The binder covers a face of the target built from β-strands, where aromatic and aliphatic side chains lie between a short helix and lysine-bearing loops. The target is a cold-shock DNA-binding family protein from Acetobacteraceae, and the binder is a nanobody.

Target sequence: MPTGTVVWYQAHKGYGFIRPDDGGPDVMVHASVVEAAGRRELKKGEEITYEATQLPKKPAPIVTRIAPG

Starting nanobody: QVQLVESVGGLVQPGDSLRLSCAASGPSERINIMAWFRQVPGKEREFVSHIFDSGYAEYADSVEGRFTISRDSAKRTVYLQMNTLAPEDTAAYYCAAIIFKRRSGGYVDVEYSWGQGTLVTVSS

A model of the two together, with the target as the first chain:
């Protein structure tokens, strides 16, 4: 599973970004995915193991799962 | 699966305004992100704007200050108010929706739906 570092997560906005460890563009993580992992937030600089998928015609992947905290 | 239908676009003059709408039908699921993209023939589809279920919106640099995305209180219709239109805004405009469906084991399925597109032409 890919790993990355939380760039920022803002619960009031309902999303954040993870920077992949192996390069590529930052990937978006929605609050629904964070909550599905049993968490309320992600902290800037936190190392995250995640899964992502490329949606048709979207330029960057979107996170579908993060490892339980 | 959610189905998206854009309003009829139009032929307008430079400097005019036009408002697009996109209505979702089908399952009564909460739509987490609604977005607008556009495509000039022969080019790749490009991001215009999106709005999250939190109400937070983002815009491409080329439209910021001129376009406004909004959604109704039911959050099943998204609007794009396009002001100060210029010939470079001529494109097919597509509505998109993202739904996150929680599954067991902490997995989330992502449903990504597109509308059929609507043409906006800004004549010179």

Every structure and change in binding described here is computed, not measured. Residues are numbered sequentially along each chain, without an antibody numbering scheme. All mutations are in the nanobody, and each variant is compared with the template, the best design up to that point.

## Y56→S and I98→L

Is this pair beneficial, detrimental or neutral?

Prediction: Beneficial. In CDR2, Y56 lies against target K13 and Y15, while the smaller serine keeps only K13. In CDR3, I98 rests on target L55 and I62, whereas leucine just grazes K58 and I62.

Elsewhere, binder F37 meets target P59, binder E58 meets F17, and binder Y107 hydrogen-bonds to E51, although binder D53 loses its hydrogen bond to H30. The gain may come from this resettling, and neither mutation can be credited alone. Both enter the template.

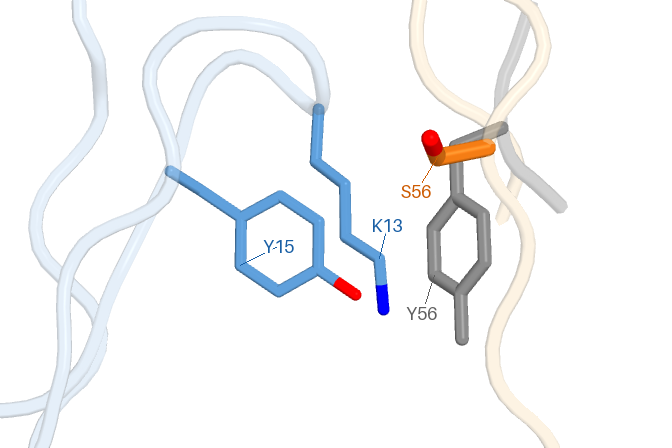
Y56→S beside target K13 and Y15, with the old side chain gray, the new one orange and target residues blue. Throughout, dashed lines are the polar contacts of just the one model drawn; the text goes by what most predictions agree on, which may be fewer bonds.

## F100→T and G106→W

Do these mutations improve binding?

Prediction: No, a large regression. In CDR3, F100 nestles among target H30, S32, V33 and I62, while G106 skims A36, T64 and R65. The variant has no reliable modelled pose. Losing the ring, adding a bulky tryptophan, or both could be responsible.

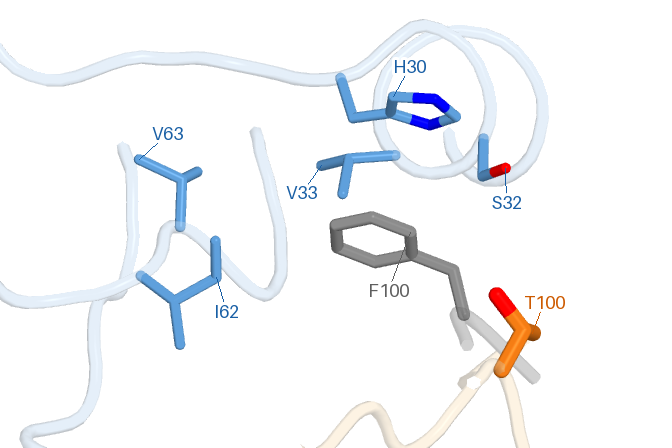
F100→T overlaid on the template's pose, with target H30, S32, V33 and I62.

## Y112→F

Would Y112→F help or hurt the interaction?

Prediction: Help. This CDR3 ring keeps its contact with target L55 and trades P56 for K58. Without the hydroxyl, it plausibly suits the leucine and the hydrocarbon stem of the lysine better. F112 is carried forward.

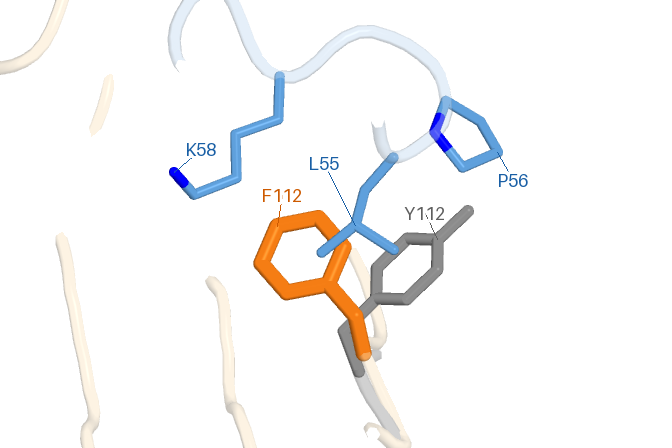
Y112→F with target L55, P56 and K58.

## R103→G and Y107→R

How does this CDR3 pair look for binding?

Prediction: Promising, as binding improves. Position 103 has no lasting target contact before or after. Y107 leans on target R65, whereas arginine forms a salt bridge with E51 and lies along T64 and R65, despite the latter's like charge. Binder G105 also gains a backbone hydrogen bond to target R65, and binder V108 reaches S32.

The salt bridge is an attractive explanation, but glycine may also help the loop settle. The template takes both mutations.

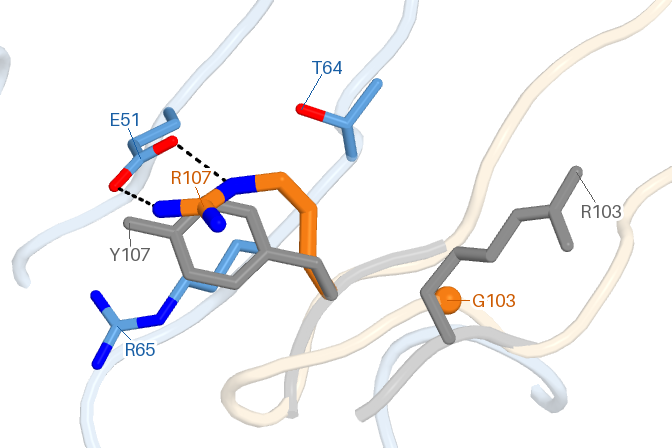
Y107→R and R103→G, with target E51, T64 and R65.

## V108→D

What verdict does V108→D earn?

Prediction: Very unfavourable, with binding falling sharply. In CDR3, V108 sits against target S32, V33 and T64, and its backbone hydrogen-bonds to that of T64. With aspartate, no dependable pose emerges. Burying a charge beside V33 is probably costly and may disrupt the backbone pairing too.

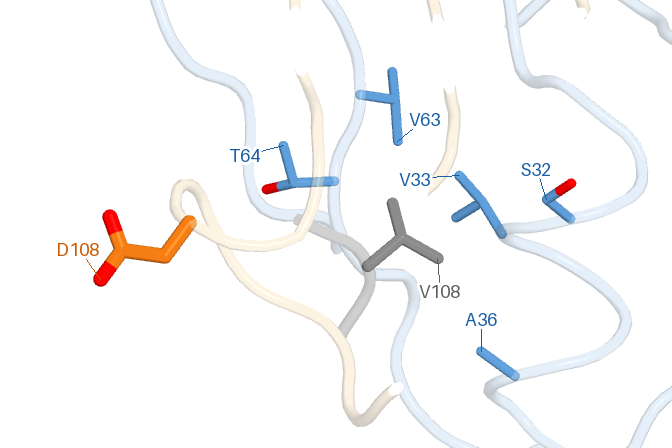
V108→D overlaid on the template's pose, with target S32, V33 and T64.

## F100→H and R107→I

Does the nanobody bind better with these mutations?

Prediction: No, much worse. Histidine puts a smaller, more polar ring where F100 meets target V33 and I62, and isoleucine cannot make R107's salt bridge to target E51. The complex cannot be modelled with confidence, and either change could be the cause.

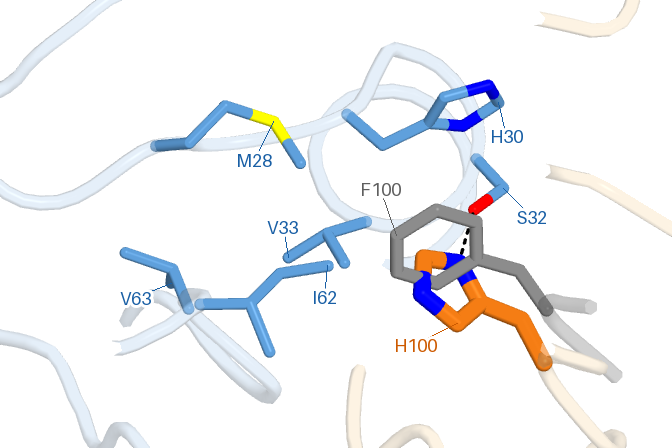
F100→H among target H30, S32, V33 and I62.

## G106→D

Which label fits G106→D: beneficial, detrimental or neutral?

Prediction: Neutral. Glycine only brushes target A36, A37, T64 and R65. Aspartate lies against R65 and forms a salt bridge with it, but binder G105 loses its backbone hydrogen bond to the same arginine. The gain and loss may cancel, and the template keeps glycine.

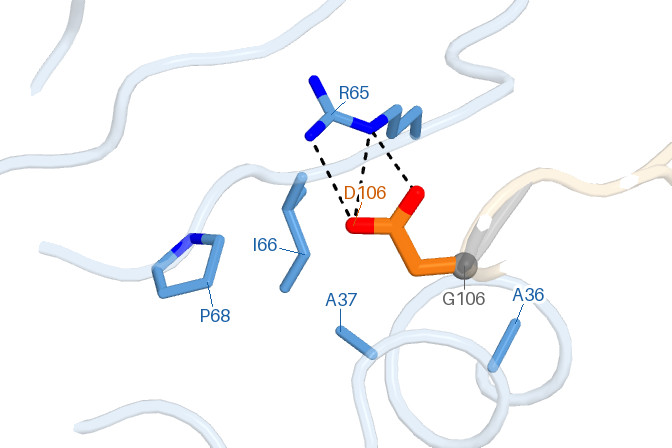
G106→D near target A36, A37 and R65.

## N32→Q and F52→Y

Is this variant an improvement?

Prediction: No, a major step back. Position 32 in CDR1 still touches target H30, and position 52 in CDR2 still touches Y15, M28 and H30. Binder L98 loses target I62 and binder V108 loses S32, while binder D53 regains its hydrogen bond to H30 and binder F112 reaches P56.

Both side chains grow and may nudge the nanobody out of position, but these shifts do not clearly explain so large a drop.

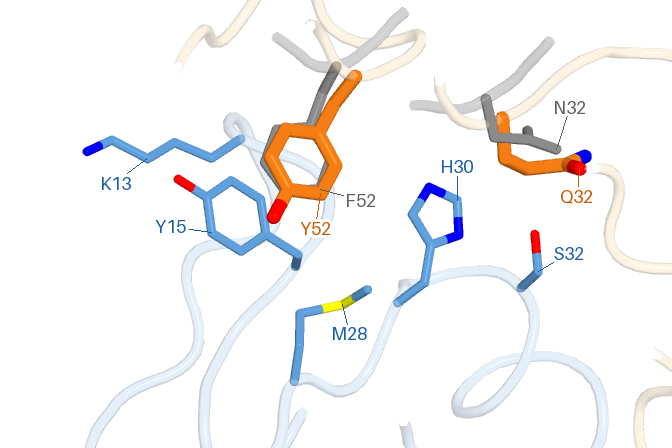
F52→Y and N32→Q, with target Y15, M28 and H30.

## F100→P

Would proline here help or hurt?

Prediction: Hurt, badly. No trustworthy pose remains. With only one mutation, the loss traces to position 100. Proline cannot fill the space among target H30, S32, V33 and I62 as phenylalanine does, and it may also distort CDR3.

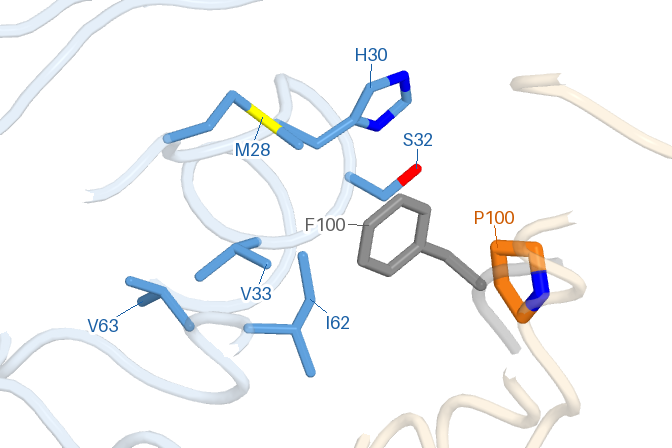
F100→P overlaid on the template's pose, with target H30, S32, V33 and I62.

## F100→E and G105→E

How do these glutamates look for binding?

Prediction: Very poor; binding deteriorates steeply. One puts a charge into F100's largely nonpolar site. The other replaces the flexible glycine whose backbone bonds to target R65. The model finds no convincing placement, which fits the other F100 replacements but leaves the effect of G105→E unknown.

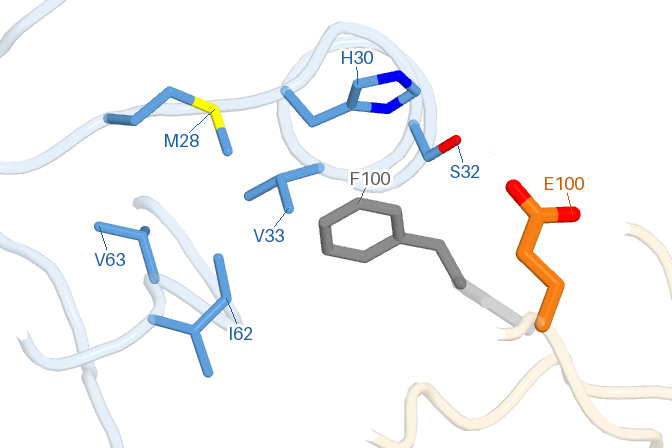
F100→E overlaid on the template's pose, with target H30, V33 and I62.

## S54→D

What is the verdict on S54→D?

Prediction: Strongly unfavourable, with binding well down. In CDR2, S54 hydrogen-bonds to the backbone of target K13, whereas aspartate hardly reaches that residue. An acid beside a lysine might seem a good match, but the site probably needs serine's hydrogen-bond donor, which a carboxylate lacks.

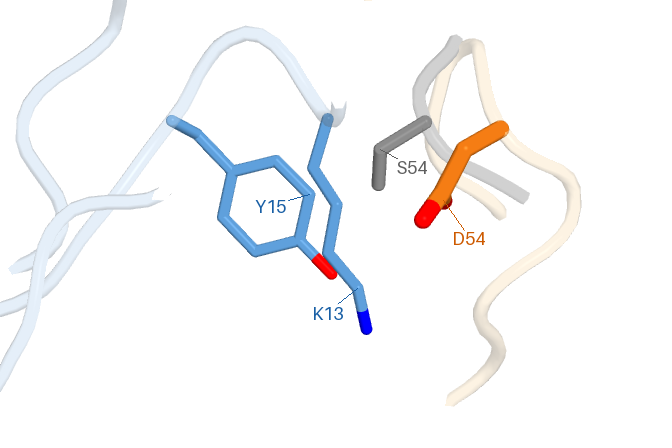
S54→D with target K13 and Y15, the template overlaid on the variant's pose.

## L98→A

Does the nanobody bind better with L98→A?

Prediction: No, about the same. Leucine touches target I62, while alanine makes no persistent contact. That contact apparently contributes little. The template retains L98.

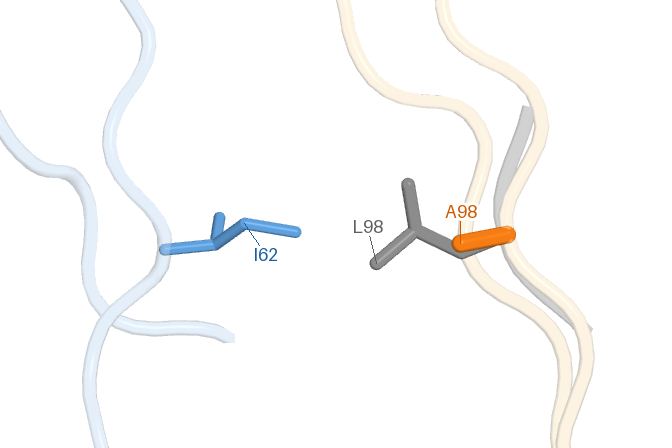
L98→A beside target I62.

## L98→K and G106→A

Are these mutations beneficial, detrimental or neutral?

Prediction: Severely detrimental. The variant cannot be placed reliably on the target. Lysine brings a charge next to target I62, and alanine stiffens the loop near R65. Since position 106 accepts aspartate, lysine is the likelier cause, although it is not tested alone.

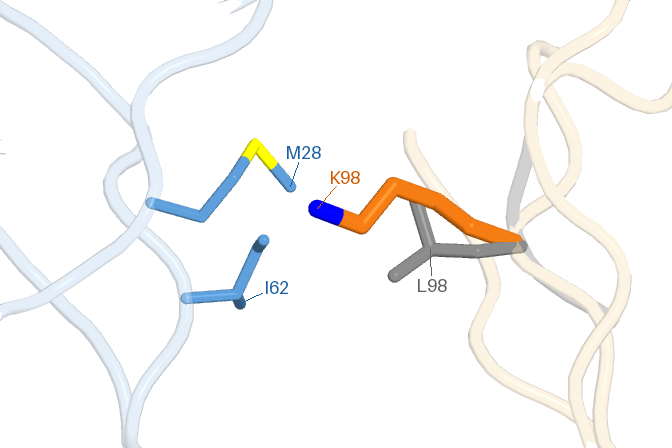
L98→K overlaid on the template's pose, with target M28 and I62.

## S56→L

Does S56→L improve binding?

Prediction: No, it is a substantial regression. Leucine keeps serine's contact with target K13 and adds Y15. However, binder S54 loses its hydrogen bond to the K13 backbone, binder F52 loses M28, and binder R107 loses T64. Bulk here seems to displace more useful neighbours, consistent with the earlier gain when serine replaces tyrosine.

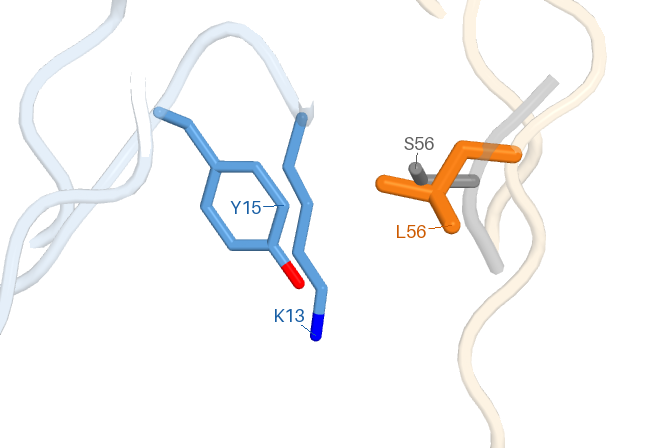
S56→L beside target K13 and Y15.

## F52→W

Would the larger ring help or hurt?

Prediction: Hurt, by a wide margin. Tryptophan touches the same target residues, Y15, M28 and H30. Binder D53 gains a hydrogen bond to H30 and binder L98 reaches L55, but binder F37 loses P59 and binder E58 no longer rests on Y15. As with tyrosine, a ring larger than phenylalanine may shift how the whole nanobody sits.

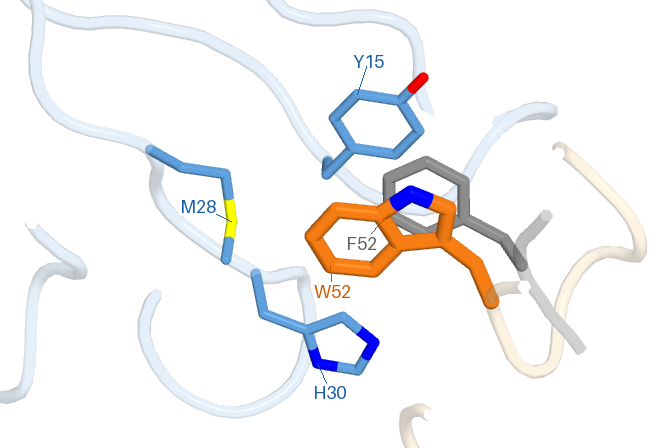
F52→W against target Y15, M28 and H30.

## S56→A and F100→A

How do these alanines look for binding?

Prediction: Poor, with a steep decline. Position 56 loses its hydroxyl beside target K13, and position 100 loses the ring that reaches V33 and I62. No credible pose results. The missing ring is the likelier cause, given the other F100 variants, but the effects cannot be separated.

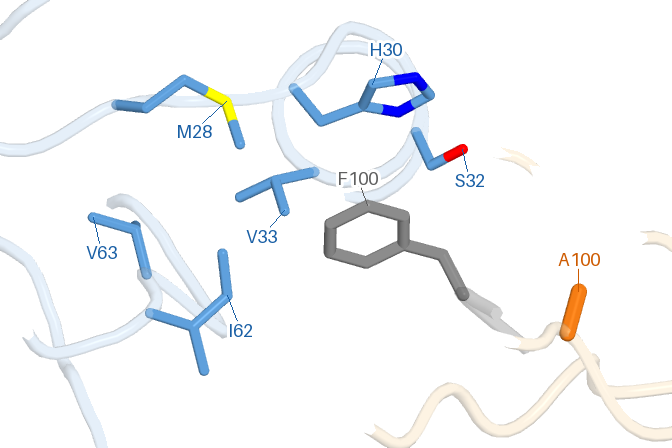
F100→A overlaid on the template's pose, with target H30, S32, V33 and I62.

## S28→N and N32→D

What verdict does this CDR1 pair receive?

Prediction: Favourable, and binding goes up. Position 28 makes no stable target contact in either form, and position 32 stays against target H30. Unlike glutamine, aspartate preserves asparagine's size, and its charge may suit the histidine. The unchanged contacts do not explain the gain or show which mutation supplies it. Both are kept.

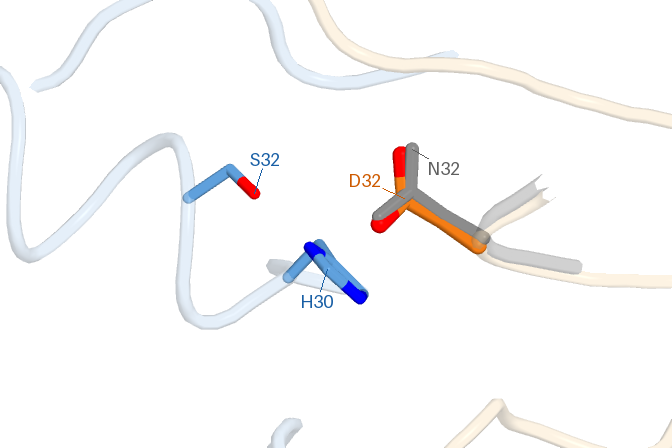
N32→D beside target H30 and S32.

## What this target wants from a binder

The best design carries S28→N, N32→D, Y56→S, I98→L, R103→G, Y107→R and Y112→F. It is predicted to bind far better than the starting nanobody, with a confidently modelled interface.

Final nanobody: QVQLVESVGGLVQPGDSLRLSCAASGPNERIDIMAWFRQVPGKEREFVSHIFDSGSAEYADSVEGRFTISRDSAKRTVYLQMNTLAPEDTAAYYCAALIFKRGSGGRVDVEFSWGQGTLVTVSS

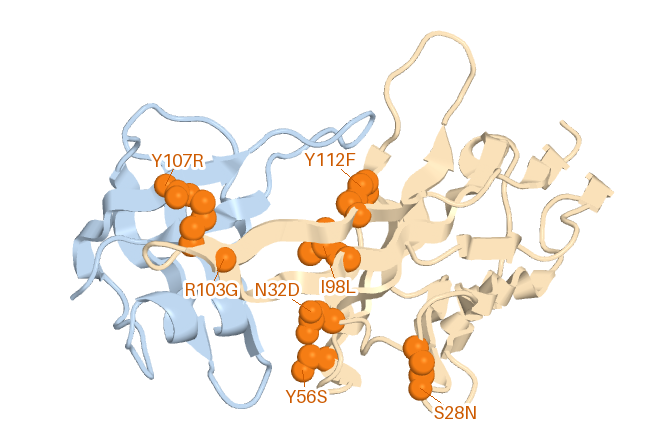
The whole final complex, with the target pale blue, the binder pale orange and side chains that differ from the start as orange spheres.

The predictions favour nonpolar side chains of the right size at the core. Binder F100 fills the site formed by target H30, S32, V33 and I62. Binder F52 covers Y15, M28 and H30, binder V108 rests on V33 while pairing with the T64 backbone, and binder F112 lies against L55 and K58.

Around that core, they favour binder S54 bonding to the target K13 backbone, with a small residue at 56. Arginine at 107 facing target E51 and aspartate at 32 beside target H30 also appear helpful, although each arrives with a second mutation. Binder position 98 tolerates alanine, and 106 tolerates aspartate.

The predictions argue against replacing F100, enlarging 52 or 56, putting aspartate at 54 or 108, and probably placing a charge at 98. An added contact or salt bridge may bring no gain when it displaces an interaction nearby.